Scientist: The target is a cupin type-2 domain-containing protein from Nitrobacteraceae, possibly just one domain of it.

Target sequence: MMKKTIFGLSLAVLGLGAALAQQPAIKRTMLQKTDFPDGYAIVEAIAEITAGGAAGRHTHPGVETSYILEGEAELIIEGQPDRHLKAGDSFQIPAGVVHDAKVHGDKNLKVLGVYVVDKTKPLASPAP

Starting binder: MRLFERLARELTYEQLEKAIYEFKEMVKTGKMQGKRLSPREMREVKAFLETLERVYREKVFGQ

Structure prediction before any mutation:
Amino acid sequence: MMKKTIFGLSLAVLGLGAALAQQPAIKRTMLQKTDFPDGYAIVEAIAEITAGGAAGRHTHPGVETSYILEGEAELIIEGQPDRHLKAGDSFQIPAGVVHDAKVHGDKNLKVLGVYVVDKTKPLASPAP
Amino acid sequence: MRLFERLARELTYEQLEKAIYEFKEMVKTGKMQGKRLSPREMREVKAFLETLERVYREKVFGQ
Repeated sequence: MMKKTIFGLSLAVLGLGAALAQQPAIKRTMLQKTDFPDGYAIVEAIAEITAGGAAGRHTHPGVETSYILEGEAELIIEGQPDRHLKAGDSFQIPAGVVHDAKVHGDKNLKVLGVYVVDKTKPLASPAP
Repeated sequence: MRLFERLARELTYEQLEKAIYEFKEMVKTGKMQGKRLSPREMREVKAFLETLERVYREKVFGQ
């Protein structure tokens, strides 16, 4: 039942529901953060993507340099050949470049991510 | 705490990022799911976007 104000719902609540109908497959656990250089933050986080899932195409407002702790994935970086990576491998994403990681195998993908990013912007932004 | 703030604070980092993206698109296009937003609706969208961005900065960057 979608009616204007039947339960006092606002447009913001309806818009949020629509925006989140497709839940992100990736979950980040923040570990460390420090402000450096001016206008930027260094963020360290564990990114986990469920087996069978994908990070989804996205960008960061700065450089990502990362290390795979568990699992396997196809790393897809626009302008570069796709790479198959597994635990023990590292990778780097240039600032602003659209990329994705599609999990392979039956294990979750677990990544230690380090991001040096413009702190006036979201750490990650969708790139459909 | 206002409804907008309560809603935003219940979201994960990734949900906040997705919501910020979608609400920015609504502001840019003037539409939600293809339907034009009235001036009042646009004000509500902008107000919620501001709340989403503030909560996000606090959670991720401590600002």

Colleague: Every structure and effect here is a prediction, and none rests on measured binding.

Scientist: The first round makes the replacement K28I in the binder's second helix. What happens?

Colleague: K28 has no lasting contact with the target. With isoleucine, computed binding goes up sharply, and this design becomes the template, the running best. I28 lies against the target's P126, A127 and P128, probably because a branched hydrocarbon suits this nonpolar stretch. The pose also shifts: binder Y13 leaves target M30, while binder E17 reaches target P122 and L123.

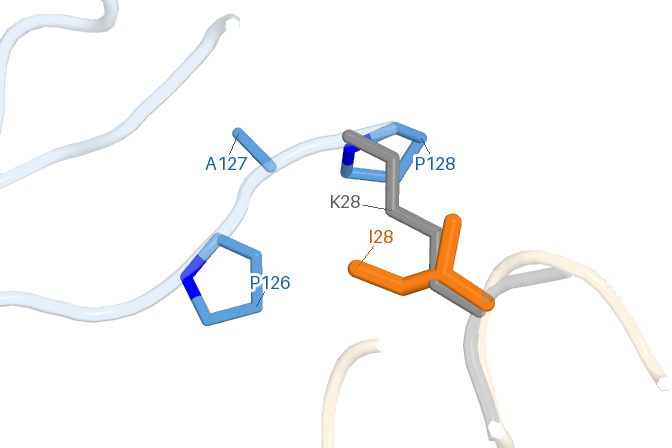
K28I beside target P126, A127 and P128 (blue), with the old side chain gray, the new one orange and the old binder overlaid on the new pose. Only one of the repeated predictions is pictured each time, with dashes for its possible hydrogen bonds; the text follows the consensus of the predictions, so the two can differ.

Scientist: What about M26E, in the same helix?

Colleague: M26 rests on target G15. The variant is expected to be a much weaker binder. Glutamate finds no stable contact, and the pose moves, bringing binder Y13 back to target M30. Glycine leaves the target helix's surface open, and methionine likely covers it more comfortably than a charged group can.

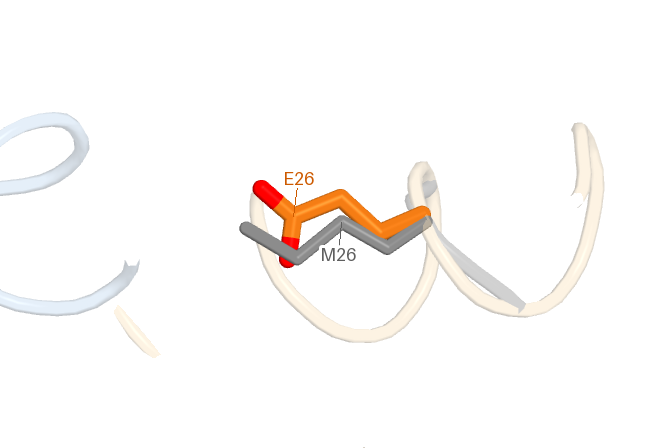
M26E, with the old binder overlaid on the new pose and no target residue near enough to draw.

Scientist: And I28N?

Colleague: I28 covers target P126 through P128. Asparagine is predicted to destabilize the complex greatly. Like the original lysine, it makes no lasting contact, and the pose shifts again. All three residues tried here suggest that this patch favors a hydrophobic partner.

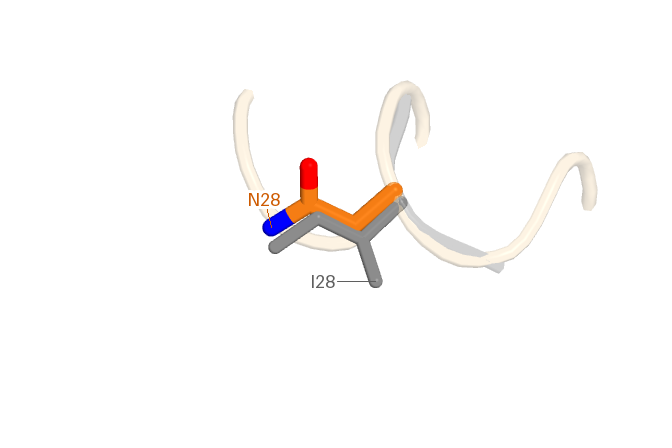
I28N, with the old binder superposed on the new pose and no target residue within drawing range.

Scientist: How does L11Y fare together with K18E?

Colleague: The binder's loop residue L11 touches target L16. K18, in the second helix, leans on target L20 and hydrogen-bonds to the backbone of L20 and Q22. The pair is computed to be unfavorable. Y11 has no consistent contact, and E18 only grazes target Q22 and P24. Glutamate cannot donate hydrogen bonds as lysine does, which may matter, but either replacement could be responsible.

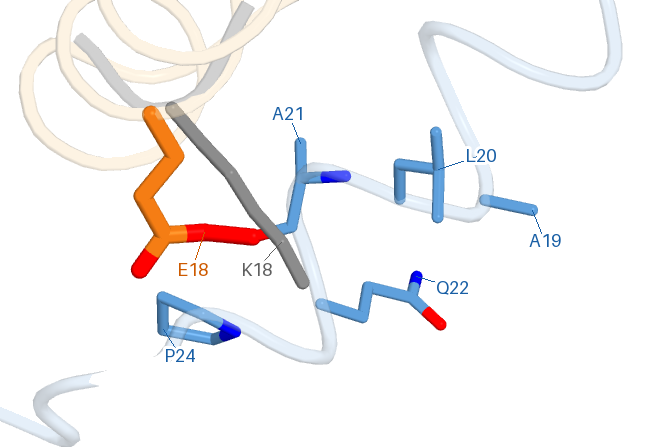
K18E with target A19, L20, A21, Q22 and P24.

Scientist: What does E25M do?

Colleague: E25, also in the second helix, sits against target P126. Computed binding goes down steeply. Methionine loses that contact, the pose changes, and binder E17 lets go of target P122 and L123. The contacts don't explain why glutamate does better, but being beside a proline is evidently not reason enough to go hydrophobic.

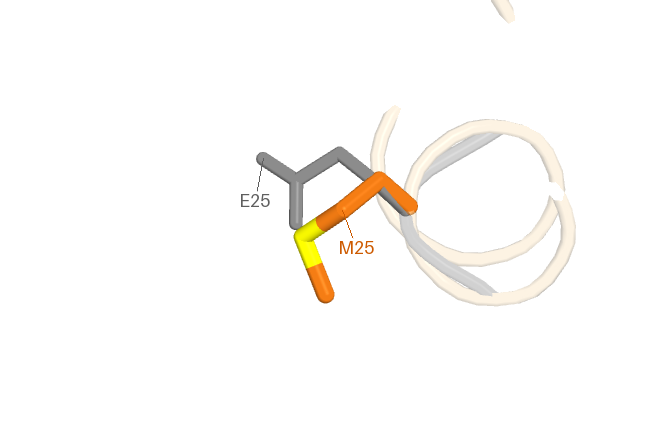
E25M, with the old binder laid over the new pose and no target residue close enough to show.

Scientist: Suppose the third helix takes E41F and F48W.

Colleague: E41 touches target L11, and F48 touches target A12 and L16. This variant is a poorer predicted binder. F41 still meets target L11, while W48 lies on L11 and A12, leaving L16. Binder M26 and M32 lose their contacts with target G15 and L11, respectively. The added bulk may disturb the fit around the target helix, though the two replacements can't be separated.

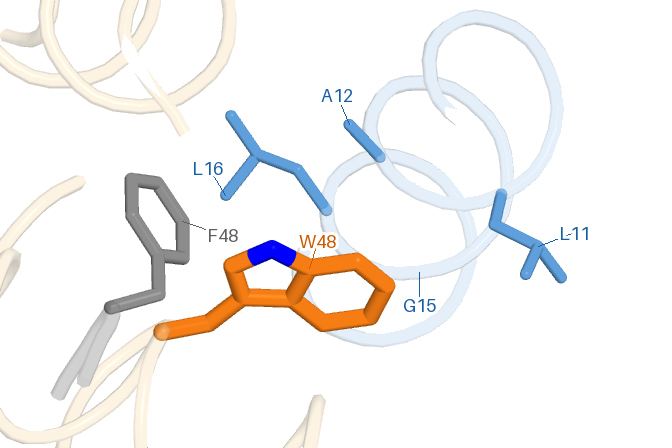
F48W with target L11, A12, G15 and L16.

Scientist: Next is I20M with Q33M.

Colleague: I20, in the second helix, contacts target P122, and the loop residue Q33 contacts target A18. Together the replacements are predicted to destabilize the complex. Both methionines keep those partners, so the direct contacts offer little explanation. Elsewhere, binder E17 loses its hydrogen bond to the target's L123 backbone, which may contribute.

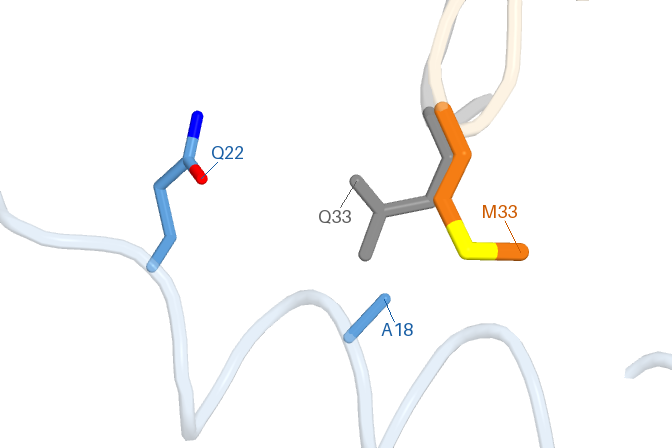
Q33M with target A18 and Q22.

Scientist: And K18M with I20V?

Colleague: K18 bonds to the target backbone at L20 and Q22, and the binder's I20 rests on target P122. The combination is computed to be strongly unfavorable. M18 still lies against target L20 but makes neither hydrogen bond, and the shorter V20 hardly reaches P122. Lost bonding, looser packing or both could account for it.

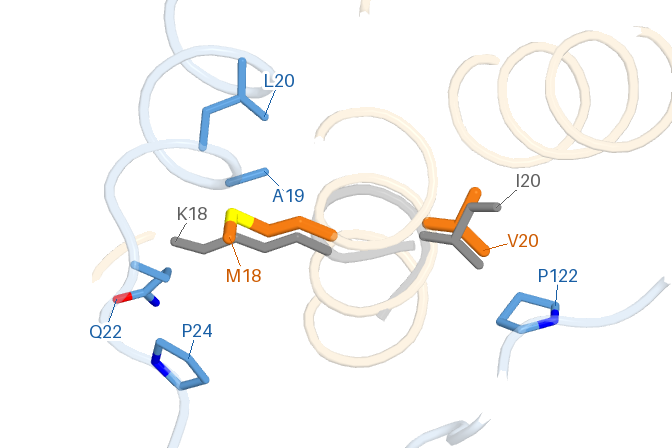
K18M and I20V with target A19, L20, Q22, P24 and P122.

Scientist: What comes of Y21M?

Colleague: Y21 extends from the second helix across target A124, S125 and P126. The variant is a far poorer predicted binder. It has no reliable modelled pose, so its contacts can't be described. Tyrosine's broad, rigid ring plausibly supports this target loop in a way flexible methionine cannot.

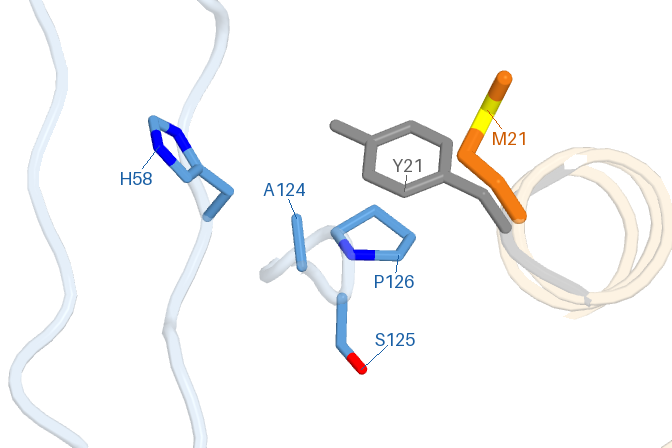
Y21M overlaid on the earlier design's pose, with target H58, A124, S125 and P126.

Scientist: This round pairs K18Q with V60A.

Colleague: K18 has its two backbone partners, target L20 and Q22, while V60, in the third helix, touches target K119 and T120. The result is expected to be a stronger binder and becomes the template, carrying both replacements along with I28. Q18 keeps lysine's contacts and adds a hydrogen bond to the target's A19 backbone. A60 only brushes its partners, but binder R57 gains target T120 and F61 gains K119. An amide can both donate and accept hydrogen bonds, which may suit exposed backbone, though neither replacement is tried alone.

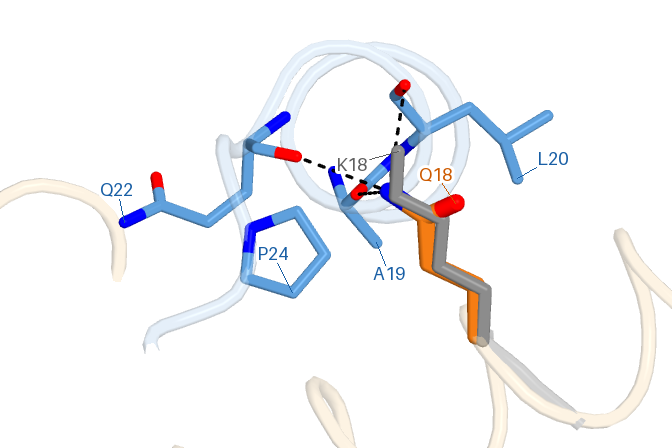
K18Q with target A19, L20, Q22 and P24.

Scientist: How about F48Q?

Colleague: F48 lies on target A12 and L16. Computed binding is essentially unchanged, and the template stays. Glutamine only skims target L11 and A12, and binder E44 loses a hydrogen bond to the A12 backbone. The ring apparently contributes less than its contacts suggest.

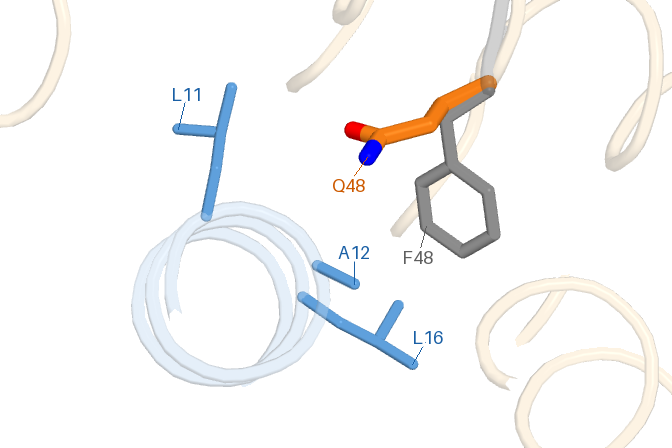
F48Q with target L11, A12 and L16.

Scientist: And F23Q, in the second helix?

Colleague: F23 spans target G15, L16 and A19. This design is expected to be a weaker binder. Glutamine makes only glancing contact with G15 and L16, and binder Q18 loses its bond to the target's L20 backbone. The small glycine and alanine probably leave a shallow surface that a ring fills better.

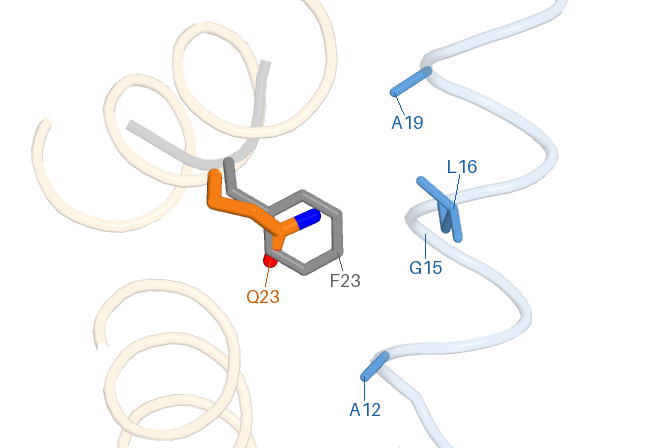
F23Q with target A12, G15, L16 and A19.

Scientist: What does F4I do in the first helix?

Colleague: F4 touches target A12. The replacement is computed to be about neutral and isn't kept. Isoleucine scarcely reaches A12, and binder E44 again loses its bond there, so these contacts seem peripheral.

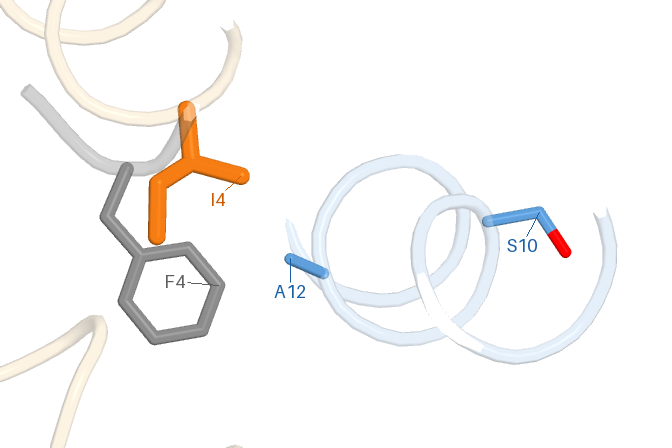
F4I with target S10 and A12.

Scientist: Take Q18Y and E22F together.

Colleague: Q18 bonds to the backbone of target A19, L20 and Q22, and E22, one helical turn along, touches target A19 and Q22. The pair is predicted to destabilize the complex severely. No trustworthy pose emerges. Two rings might crowd this site or disrupt its hydrogen bonds, but neither can be singled out.

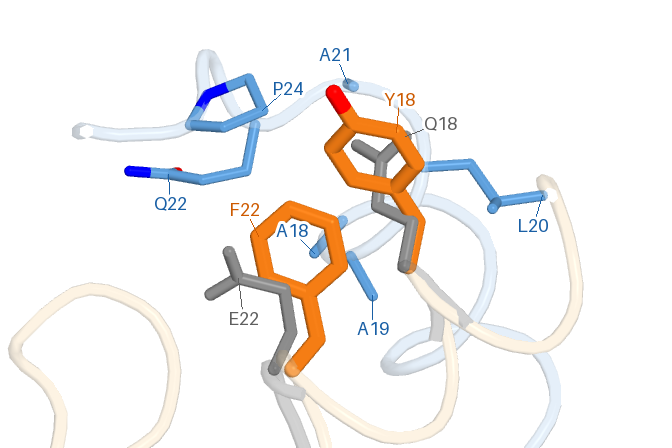
Q18Y and E22F superposed on the earlier design's pose, with target A18, A19, L20, A21, Q22 and P24.

Scientist: What about F61S, near the binder's end?

Colleague: F61 contacts target K119 and T120. The variant is neither a better nor a poorer predicted binder, so the template stands. Serine retains just a faint contact with T120, suggesting the ring adds little at this edge.

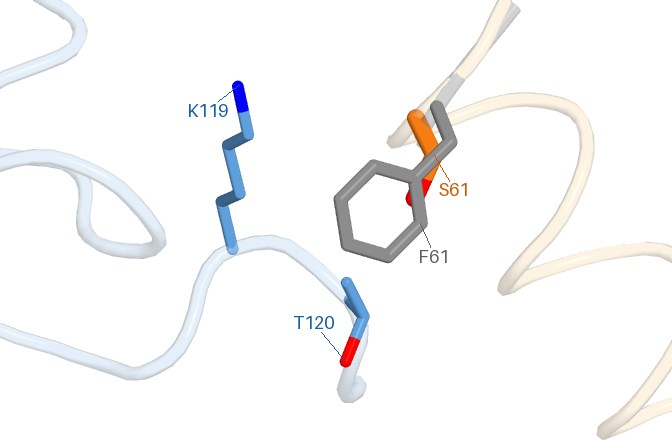
F61S with target K119 and T120.

Scientist: And F23Y combined with F48Q?

Colleague: F23 covers target G15, L16 and A19, and F48 covers A12 and L16. Computed binding holds roughly level, and neither replacement is adopted. Y23 keeps all three partners and adds a hydrogen bond to the target's L16 backbone, while Q48 again makes little contact. Since F48Q alone is about neutral, tyrosine seems an adequate substitute at 23, with no evident gain from the extra bond.

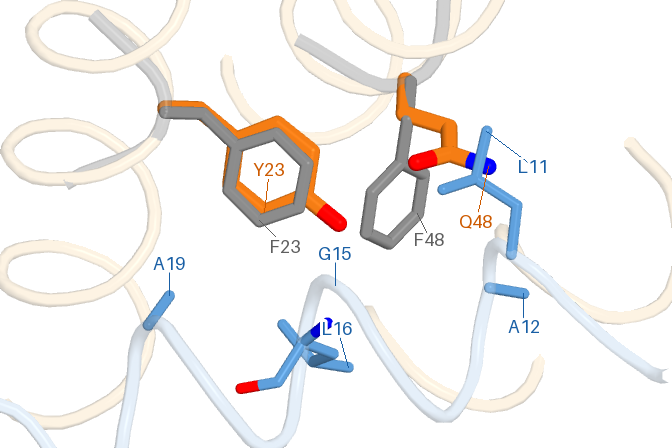
F23Y and F48Q with target L11, A12, G15, L16 and A19.

Scientist: Which design comes out best overall?

Colleague: The one carrying K28I, K18Q and V60A, a far better predicted binder than the start.

Final binder: MRLFERLARELTYEQLEQAIYEFKEMVITGKMQGKRLSPREMREVKAFLETLERVYREKAFGQ

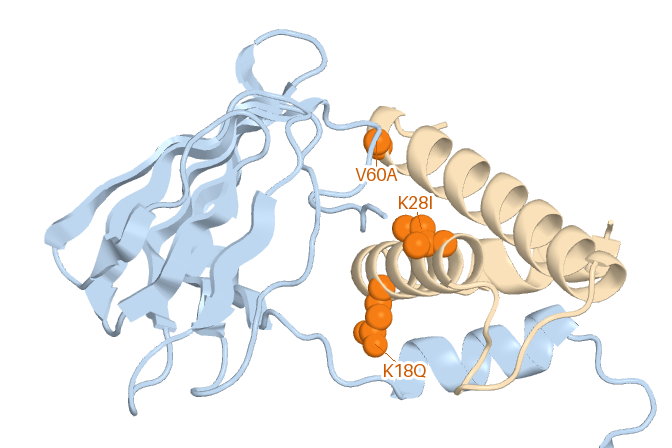
The whole final complex, with the target pale blue, the binder pale orange and side chains that differ from the start as orange spheres.

Scientist: So what does this target want from a binder?

Colleague: The predictions favor an interface carried by the binder's second helix. Against the target's proline-rich tail, they favor hydrophobic isoleucine at 28, tyrosine at 21 and glutamate at 25. Against the target helix, they favor an aromatic ring at 23 and methionine at 26. Position 18 appears to need hydrogen bonds to the target backbone around A19 to Q22, with glutamine, accompanied by A60, doing best. Isoleucine at 20 is worth keeping, though that evidence comes from paired replacements.

Binder positions 4, 48 and 61 each tolerate a smaller side chain. The predictions argue against asparagine or lysine at 28, glutamate at 26, glutamine at 23, methionine at 21 or 25, and paired aromatic replacements at 18 and 22 or at 41 and 48.